Target, a DUF306 domain-containing protein: MDSFEGAWGSTEPGEPHLQFAADGTVVGSDGCNRLMRKWTLEDGVIYFHQMVSTMMYCEGVDTWLQAAASARRQGETLQVFGRAGVQIGVLPRSA

Starting minibinder: MKYVLALIVQDKKTGRKEMFFSYSENWKSPRDVDNFASNFSDYALGFAVLIVDDGDEIVGIVYGMNPEKAREFVEKNMEEARRRVREVLRRARQ

Modelled complex:
């Protein structure tokens, strides 16, 4: 998709990241587990839907990205929001 | 009975296979899981519906999308599947 296409976050170990595909699938990691989700775009807001995950436990890793419900782009960052619409994190655009 | 999805995904770059999991308390049959798994059909080699009893033990498996390949991978990795089933169900209870 236009402004969201490409990668957000970091592939360094323990770091969260997402890669959006035009087919409505986003893949990435929450720093511990690999994730795949369906996404849709409505009025500049990305909504996350069905998710599958590797379901590992990683001591000391904040897996906040797994709680994502929606996101929106703010400049060179992706603001990520949880179920209640509360911002739970940000992902900078990747290189 | 509970029904847990194990989706088998092959990394296009490395060729490595990995199980991804999902669960919903609203899944009442292997068909509900099959319908969910179809959302990822372009990424999956196959899948298994892990049928789980009240003690979180796998008591049956239904394979789909490429049943022979799915069975082969899941049987080779059954101990991992058991661990991940317990983890996904533990999270669902929180």

All structures and binding outcomes described here were predicted by computation, and none was measured in an experiment.

The first round changed Tyr43, in the binder's first helix, to Trp. The tyrosine had hydrogen-bonded to target Asp23 and rested against Thr25 and Met36. The variant was predicted to be affinity-lowering, and the starting design remained the baseline. The tryptophan hydrogen-bonded to target Thr25 and touched Val27 and Met36, but the bond to Asp23 was gone, and binder Phe36 lost contact with target Val52. The larger ring probably did not compensate for leaving Asp23 without its partner.

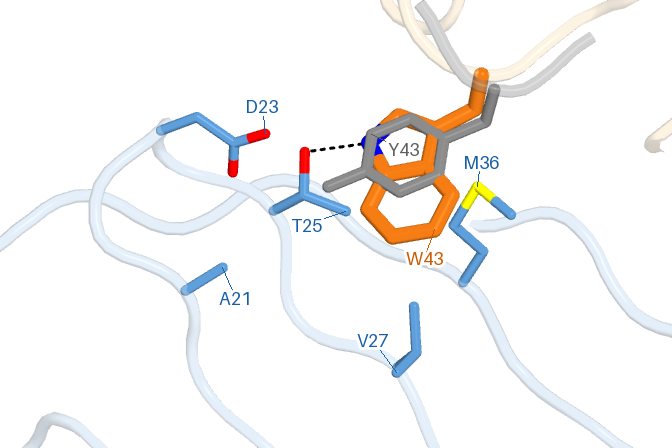
Tyr43 to Trp, with the old side chain in gray, the new one in orange and target residues, including Asp23, Thr25, Val27 and Met36, in blue. Here and below, any dashes link polar atoms that lie close in one sampled model; the text follows the consensus of the predictions, so the two can differ.

Next, Phe20 on the binder's second strand was changed to Thr. Its ring had lain across target Arg34, Leu35, Val52, Ser53 and Thr54. Predicted affinity after this change stood far below that of the baseline, and Phe20 stayed. The variant could not be placed reliably on the target. A small, polar threonine presumably could not cover a surface that the broad aromatic ring had spanned.

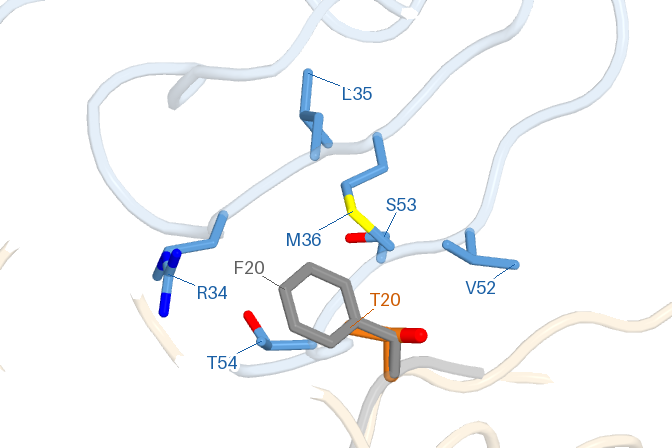
Phe20 to Thr, laid onto the earlier design's pose, with target Arg34 to Met36 and Val52 to Thr54.

Glu87, in the binder's second helix, leaned on target Met55 and was changed to Arg. This made predicted binding stronger, and the variant became the baseline. The arginine hydrogen-bonded to the backbone of target Met55 and lay along Met55, Met56 and Tyr57, while binder Arg91 gave up its bond to the Met56 backbone. The likely advantage was a longer side chain able to donate a hydrogen bond, which glutamate ordinarily cannot do.

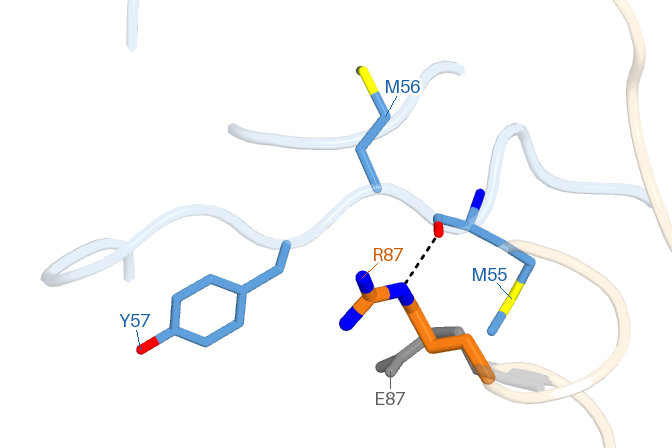
Glu87 to Arg beside target Met55, Met56 and Tyr57.

A change was then made to the binder's first strand: Leu7, which grazed target Met36 and Val52, to Lys. The computed outcome for binding was a decline, and the change was dropped. The lysine found no lasting partner on the target, and the binder sat in a different pose. This suggested that a charge was poorly tolerated beside those nonpolar residues, light as the leucine's contact had been.

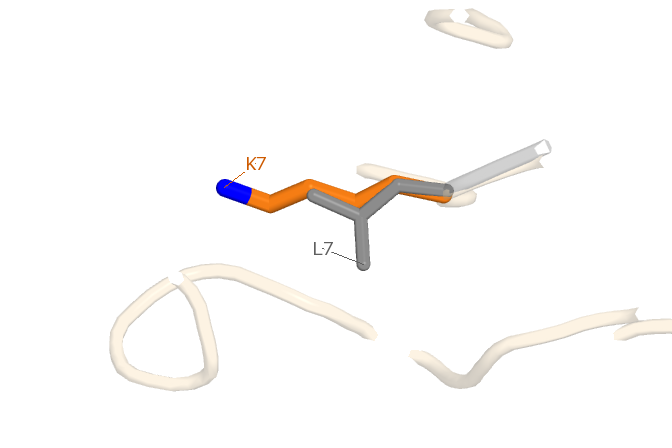
Leu7 to Lys, with the old binder laid onto the new pose and no target residue near enough to draw.

The fifth round changed Val62 to Arg on the binder's fourth strand, where the valine had no consistent contact with the target. The variant was predicted to be affinity-enhancing, and Arg62 joined Arg87 in the baseline. The arginine did not engage the target either, so the contacts did not explain the gain.

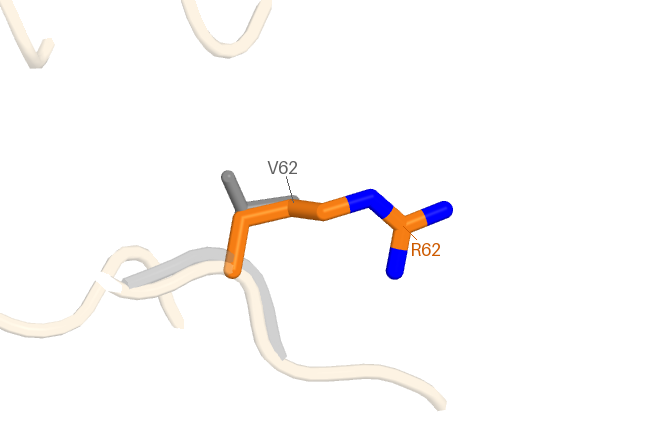
Val62 to Arg, with no target residue close enough to show.

Arg84 to Ser followed, in the binder's second helix. The arginine had hydrogen-bonded to the backbone of target Thr54 and touched Met55 and Met56. Modelled affinity stood above that of the baseline, and Ser84 was carried forward. The serine touched only Met55, but binder Arg91 gained a hydrogen bond to target Ser53. Removing a long, charged side chain may have eased crowding or repulsion on a helix face that also carried Arg87 and Arg91.

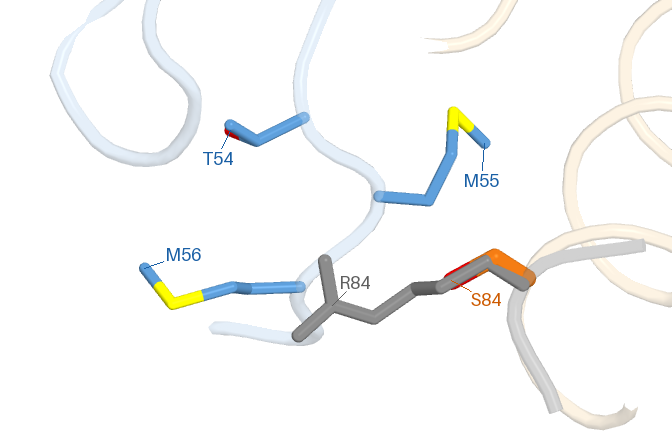
Arg84 to Ser near target Thr54, Met55 and Met56.

The neighboring binder residue, Arg83, had no regular partner on the target and was changed to Glu. Predicted binding was essentially no different, so Arg83 was kept. The glutamate also stayed clear of the target, although binder Arg87 picked up a contact with target Tyr57. Reversing the charge probably mattered little because the position lay outside the interface.

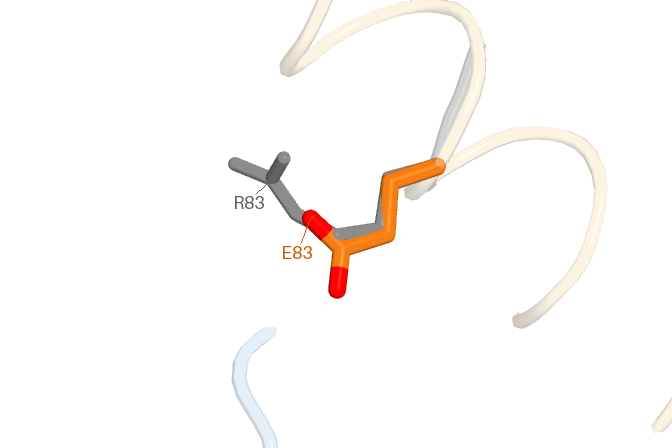
Arg83 to Glu, with no target residue in drawing range.

In the same helix, binder Val88, which sat against target Met55, was changed to Leu. The expected outcome for binding was no appreciable change, and the baseline held. The leucine still met Met55. Binder Phe40 added a contact with target Met51 and binder Arg87 reached target Met56 and Tyr57, while binder Arg91 lost its bond to target Ser53. Either aliphatic side chain seemed an adequate partner for the methionine.

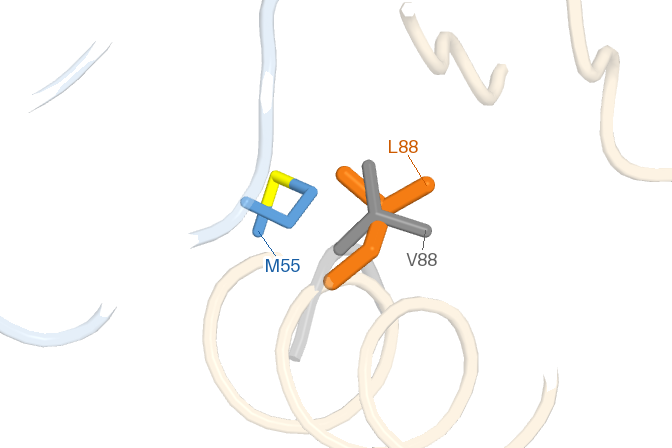
Val88 to Leu next to target Met55.

The ninth round returned to binder Tyr43, with its hydrogen bond to target Asp23 and its contacts with Thr25 and Met36, and changed it to Lys. The variant was predicted to be affinity-preserving and was not adopted. The lysine formed a salt bridge with Asp23 and still lay against Thr25 and Met36, though binder Asn39 and Arg91 no longer packed against target Lys38 and Gln66, respectively. Set beside the tryptophan result, this suggested that engaging Asp23 mattered more here than having a ring.

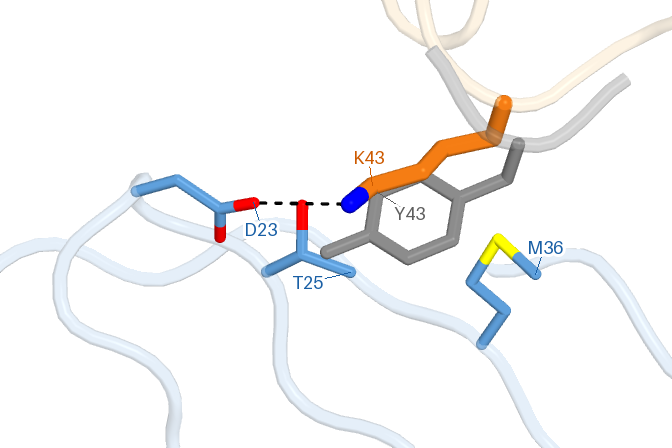
Tyr43 to Lys among target Asp23, Thr25 and Met36.

Met78, in the binder's second helix and without a sustained target contact, was changed to Arg. Computed affinity stood about level with that of the baseline, which kept its methionine. The arginine formed no persistent contact either, a plausible reason for the lack of effect.

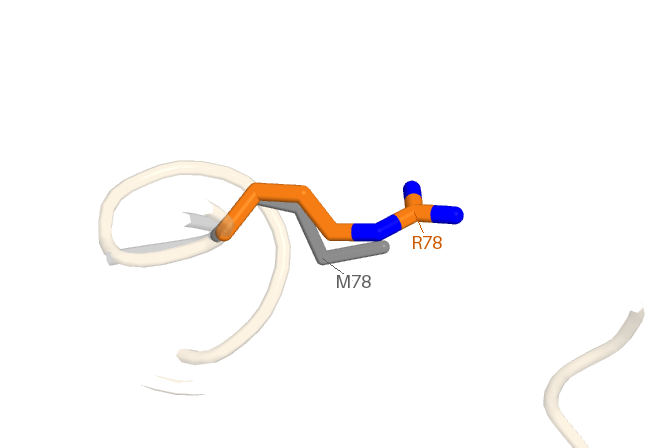
Met78 to Arg, with no target residue near enough to appear.

Binder Phe20, spanning target Arg34, Leu35 and Val52 to Thr54, was then changed to Tyr. This left predicted binding much the same, and the phenylalanine was retained. The tyrosine preserved all of those contacts and also reached target Met36. Taken with the threonine result, this pointed to the large ring as the important feature, with the added hydroxyl merely tolerated.

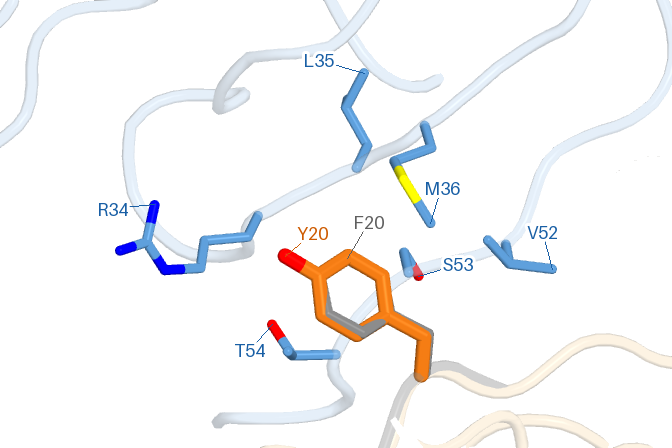
Phe20 to Tyr with target Arg34, Leu35, Met36, Val52, Ser53 and Thr54.

On the binder's fourth strand, a change was made at a position that did not regularly meet the target: Gly64 to Glu. The modelled outcome for binding was no real change, and Gly64 stayed. The new acidic side chain found no stable target partner and apparently neither helped nor obstructed the interface.

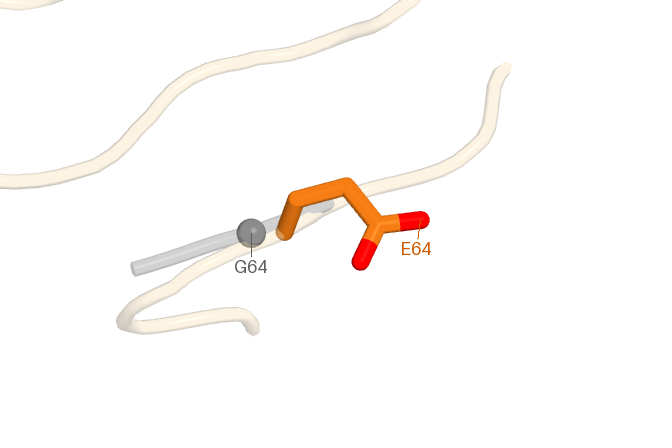
Gly64 to Glu, with no target residue close enough to draw.

The next round changed Ser22 to Ala on the binder's second strand. The serine had hydrogen-bonded to the backbone of target Met51 and touched Val52. The variant was predicted to preserve affinity, and the baseline was left alone. The alanine kept the Val52 contact but, lacking a hydroxyl, lost the bond. That bond may have contributed little overall, since the same groups can bond to water when the proteins are apart.

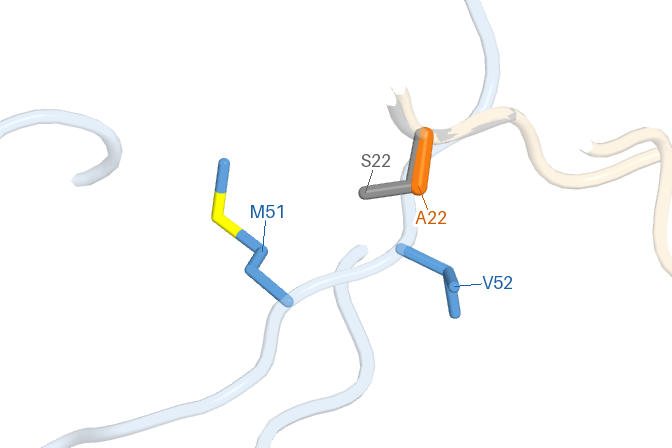
Ser22 to Ala beside target Met51 and Val52.

Binder Leu7, which in this baseline rested on target Val52, was changed to Glu. Predicted affinity fell far below that of the baseline, and the leucine was kept. No dependable bound pose emerged, so the new contacts could not be described. With both lysine and glutamate unfavorable, the likeliest explanation was the cost of putting a charge of either sign in a nonpolar setting, whether at the interface or within the binder's own fold.

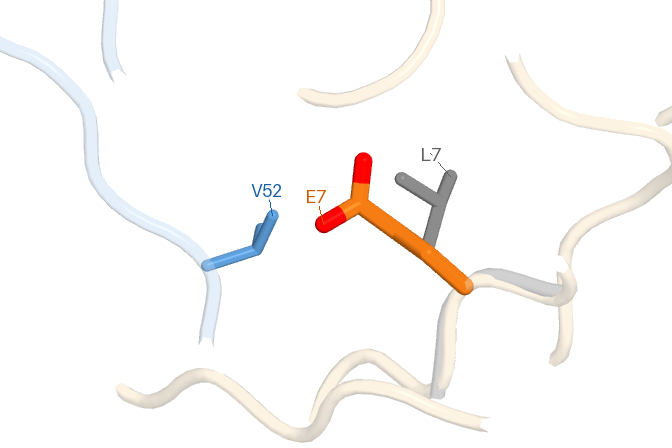
Leu7 to Glu, laid onto the earlier design's pose, with target Val52.

On the same strand, binder Leu5 only brushed target Val52 and was changed to Arg. This made predicted binding much weaker, and the change was discarded. The arginine held no contact with the target. Binder Val9 also came away from target Met36, and binder Ser22 and Tyr43 lost their hydrogen bonds to the target's Met51 backbone and Asp23, respectively. Such scattered losses suggested that the long, charged side chain had disturbed the packing that supported the binding face.

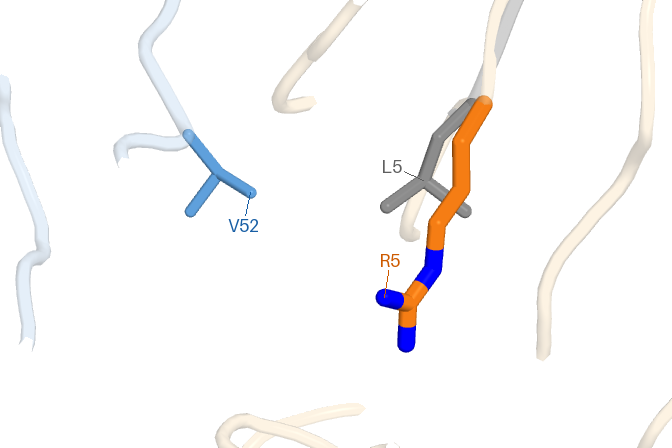
Leu5 to Arg near target Val52.

Another change was made to the same lightly contacting binder residue: Leu5 to Met. The predicted outcome for binding was little or no change, and Leu5 remained. The methionine settled against target Val52, while binder Arg91 stopped packing against target Gln66. In light of the arginine result, the position appeared to need nonpolar character more than a particular shape.

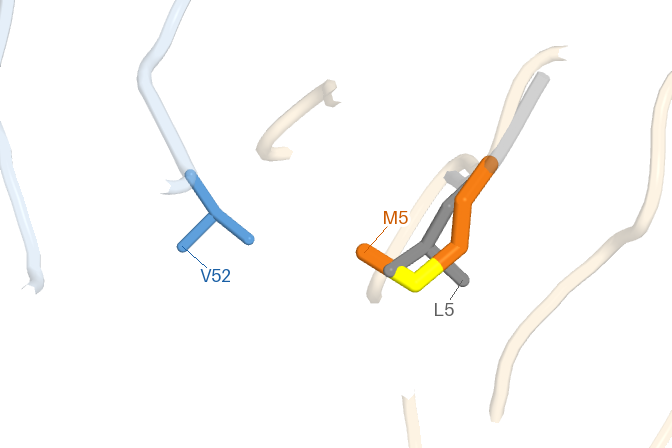
Leu5 to Met alongside target Val52.

Binder Val88, still against target Met55, was changed to Ile. The variant was computed to be affinity-preserving and was not carried forward. The isoleucine maintained the Met55 contact. Binder Phe40 gained a contact with target Met51, binder Asn39 stopped packing against target Lys38, and binder Arg91 lost its bond to target Ser53. As with leucine, the extra carbon seemed to offer no net advantage over valine.

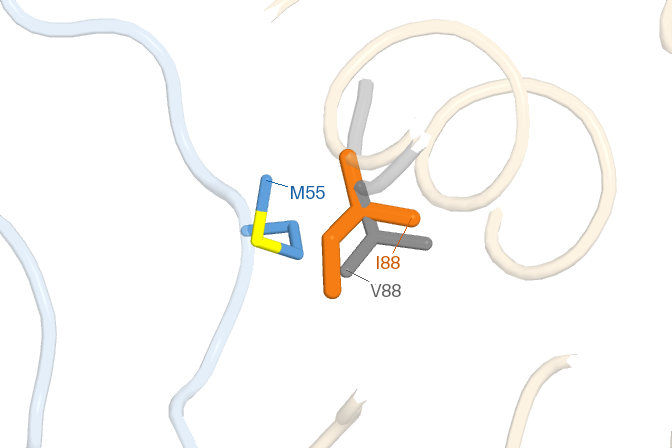
Val88 to Ile beside target Met55.

Phe47, on the binder's third strand, had no enduring contact with the target and was changed to Trp. Expected affinity stood roughly level with that of the baseline, and Phe47 was retained. The larger ring did not engage the target either, which probably accounted for the neutral result.

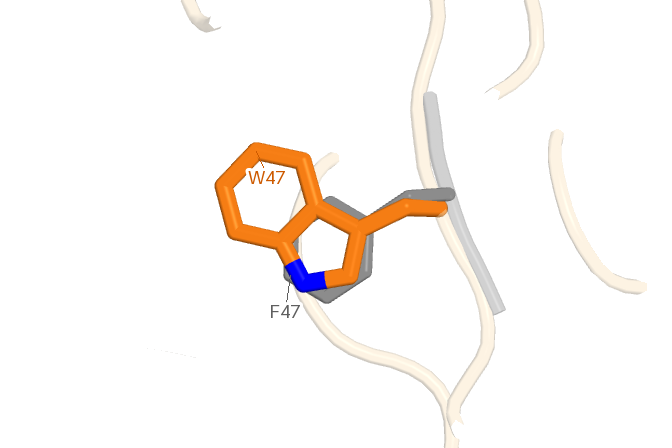
Phe47 to Trp, with no target residue near enough to include.

The best design of the series combined Val62 to Arg, Arg84 to Ser and Glu87 to Arg. It was predicted to bind far better than the starting design, with a confidently modelled interface.

Its sequence was: MKYVLALIVQDKKTGRKEMFFSYSENWKSPRDVDNFASNFSDYALGFAVLIVDDGDEIVGIRYGMNPEKAREFVEKNMEEARRSVRRVLRRARQ

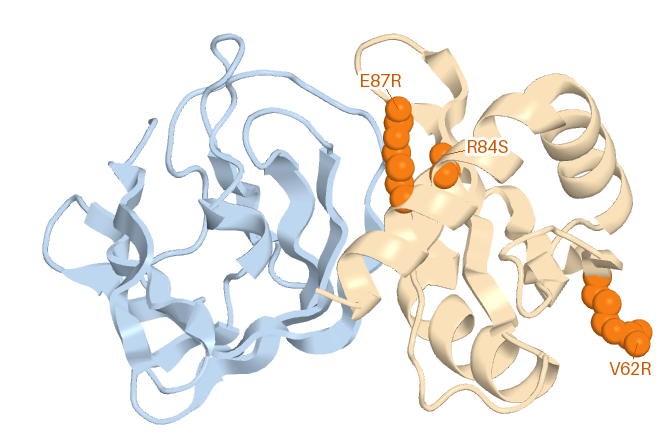
The whole final complex, with the target in pale blue, the binder in pale orange and the side chains that differ from the start as orange spheres.

Overall, the predictions favored a binder that paired a strand with the target and covered the nonpolar surface around target Met36 and Val52. Binder Phe21 supplied the backbone hydrogen bond to target Ser53, and position 20 beside it called for an aromatic ring, either Phe or Tyr. Nonpolar side chains suited the binder's first strand, with Leu or Met at position 5 and Leu at position 7, while a small Ser or Ala served at position 22. Binder Val9, Phe36 and Phe40 completed the nonpolar cover, Asn39 hydrogen-bonded to target Lys38, and binder Asp11 and Glu18 formed salt bridges with target Arg34, although none of these was varied.

Around that center, the predictions favored a residue at binder position 43 that could engage target Asp23 while lying against Thr25 and Met36, as Tyr and Lys did. Facing target Met55, the preferred binder helix carried Ser rather than Arg at position 84, Arg rather than Glu at 87, and Val, Leu or Ile at 88, with Arg91 bonding to target Ser53 and Gln66. Arg at binder position 62 was also favored, for reasons the contacts did not reveal. The changes to avoid, on these predictions, were Trp at binder position 43, a small polar residue in place of the ring at 20, and charged side chains at 5 or 7, however marginal those leucines' target contacts looked.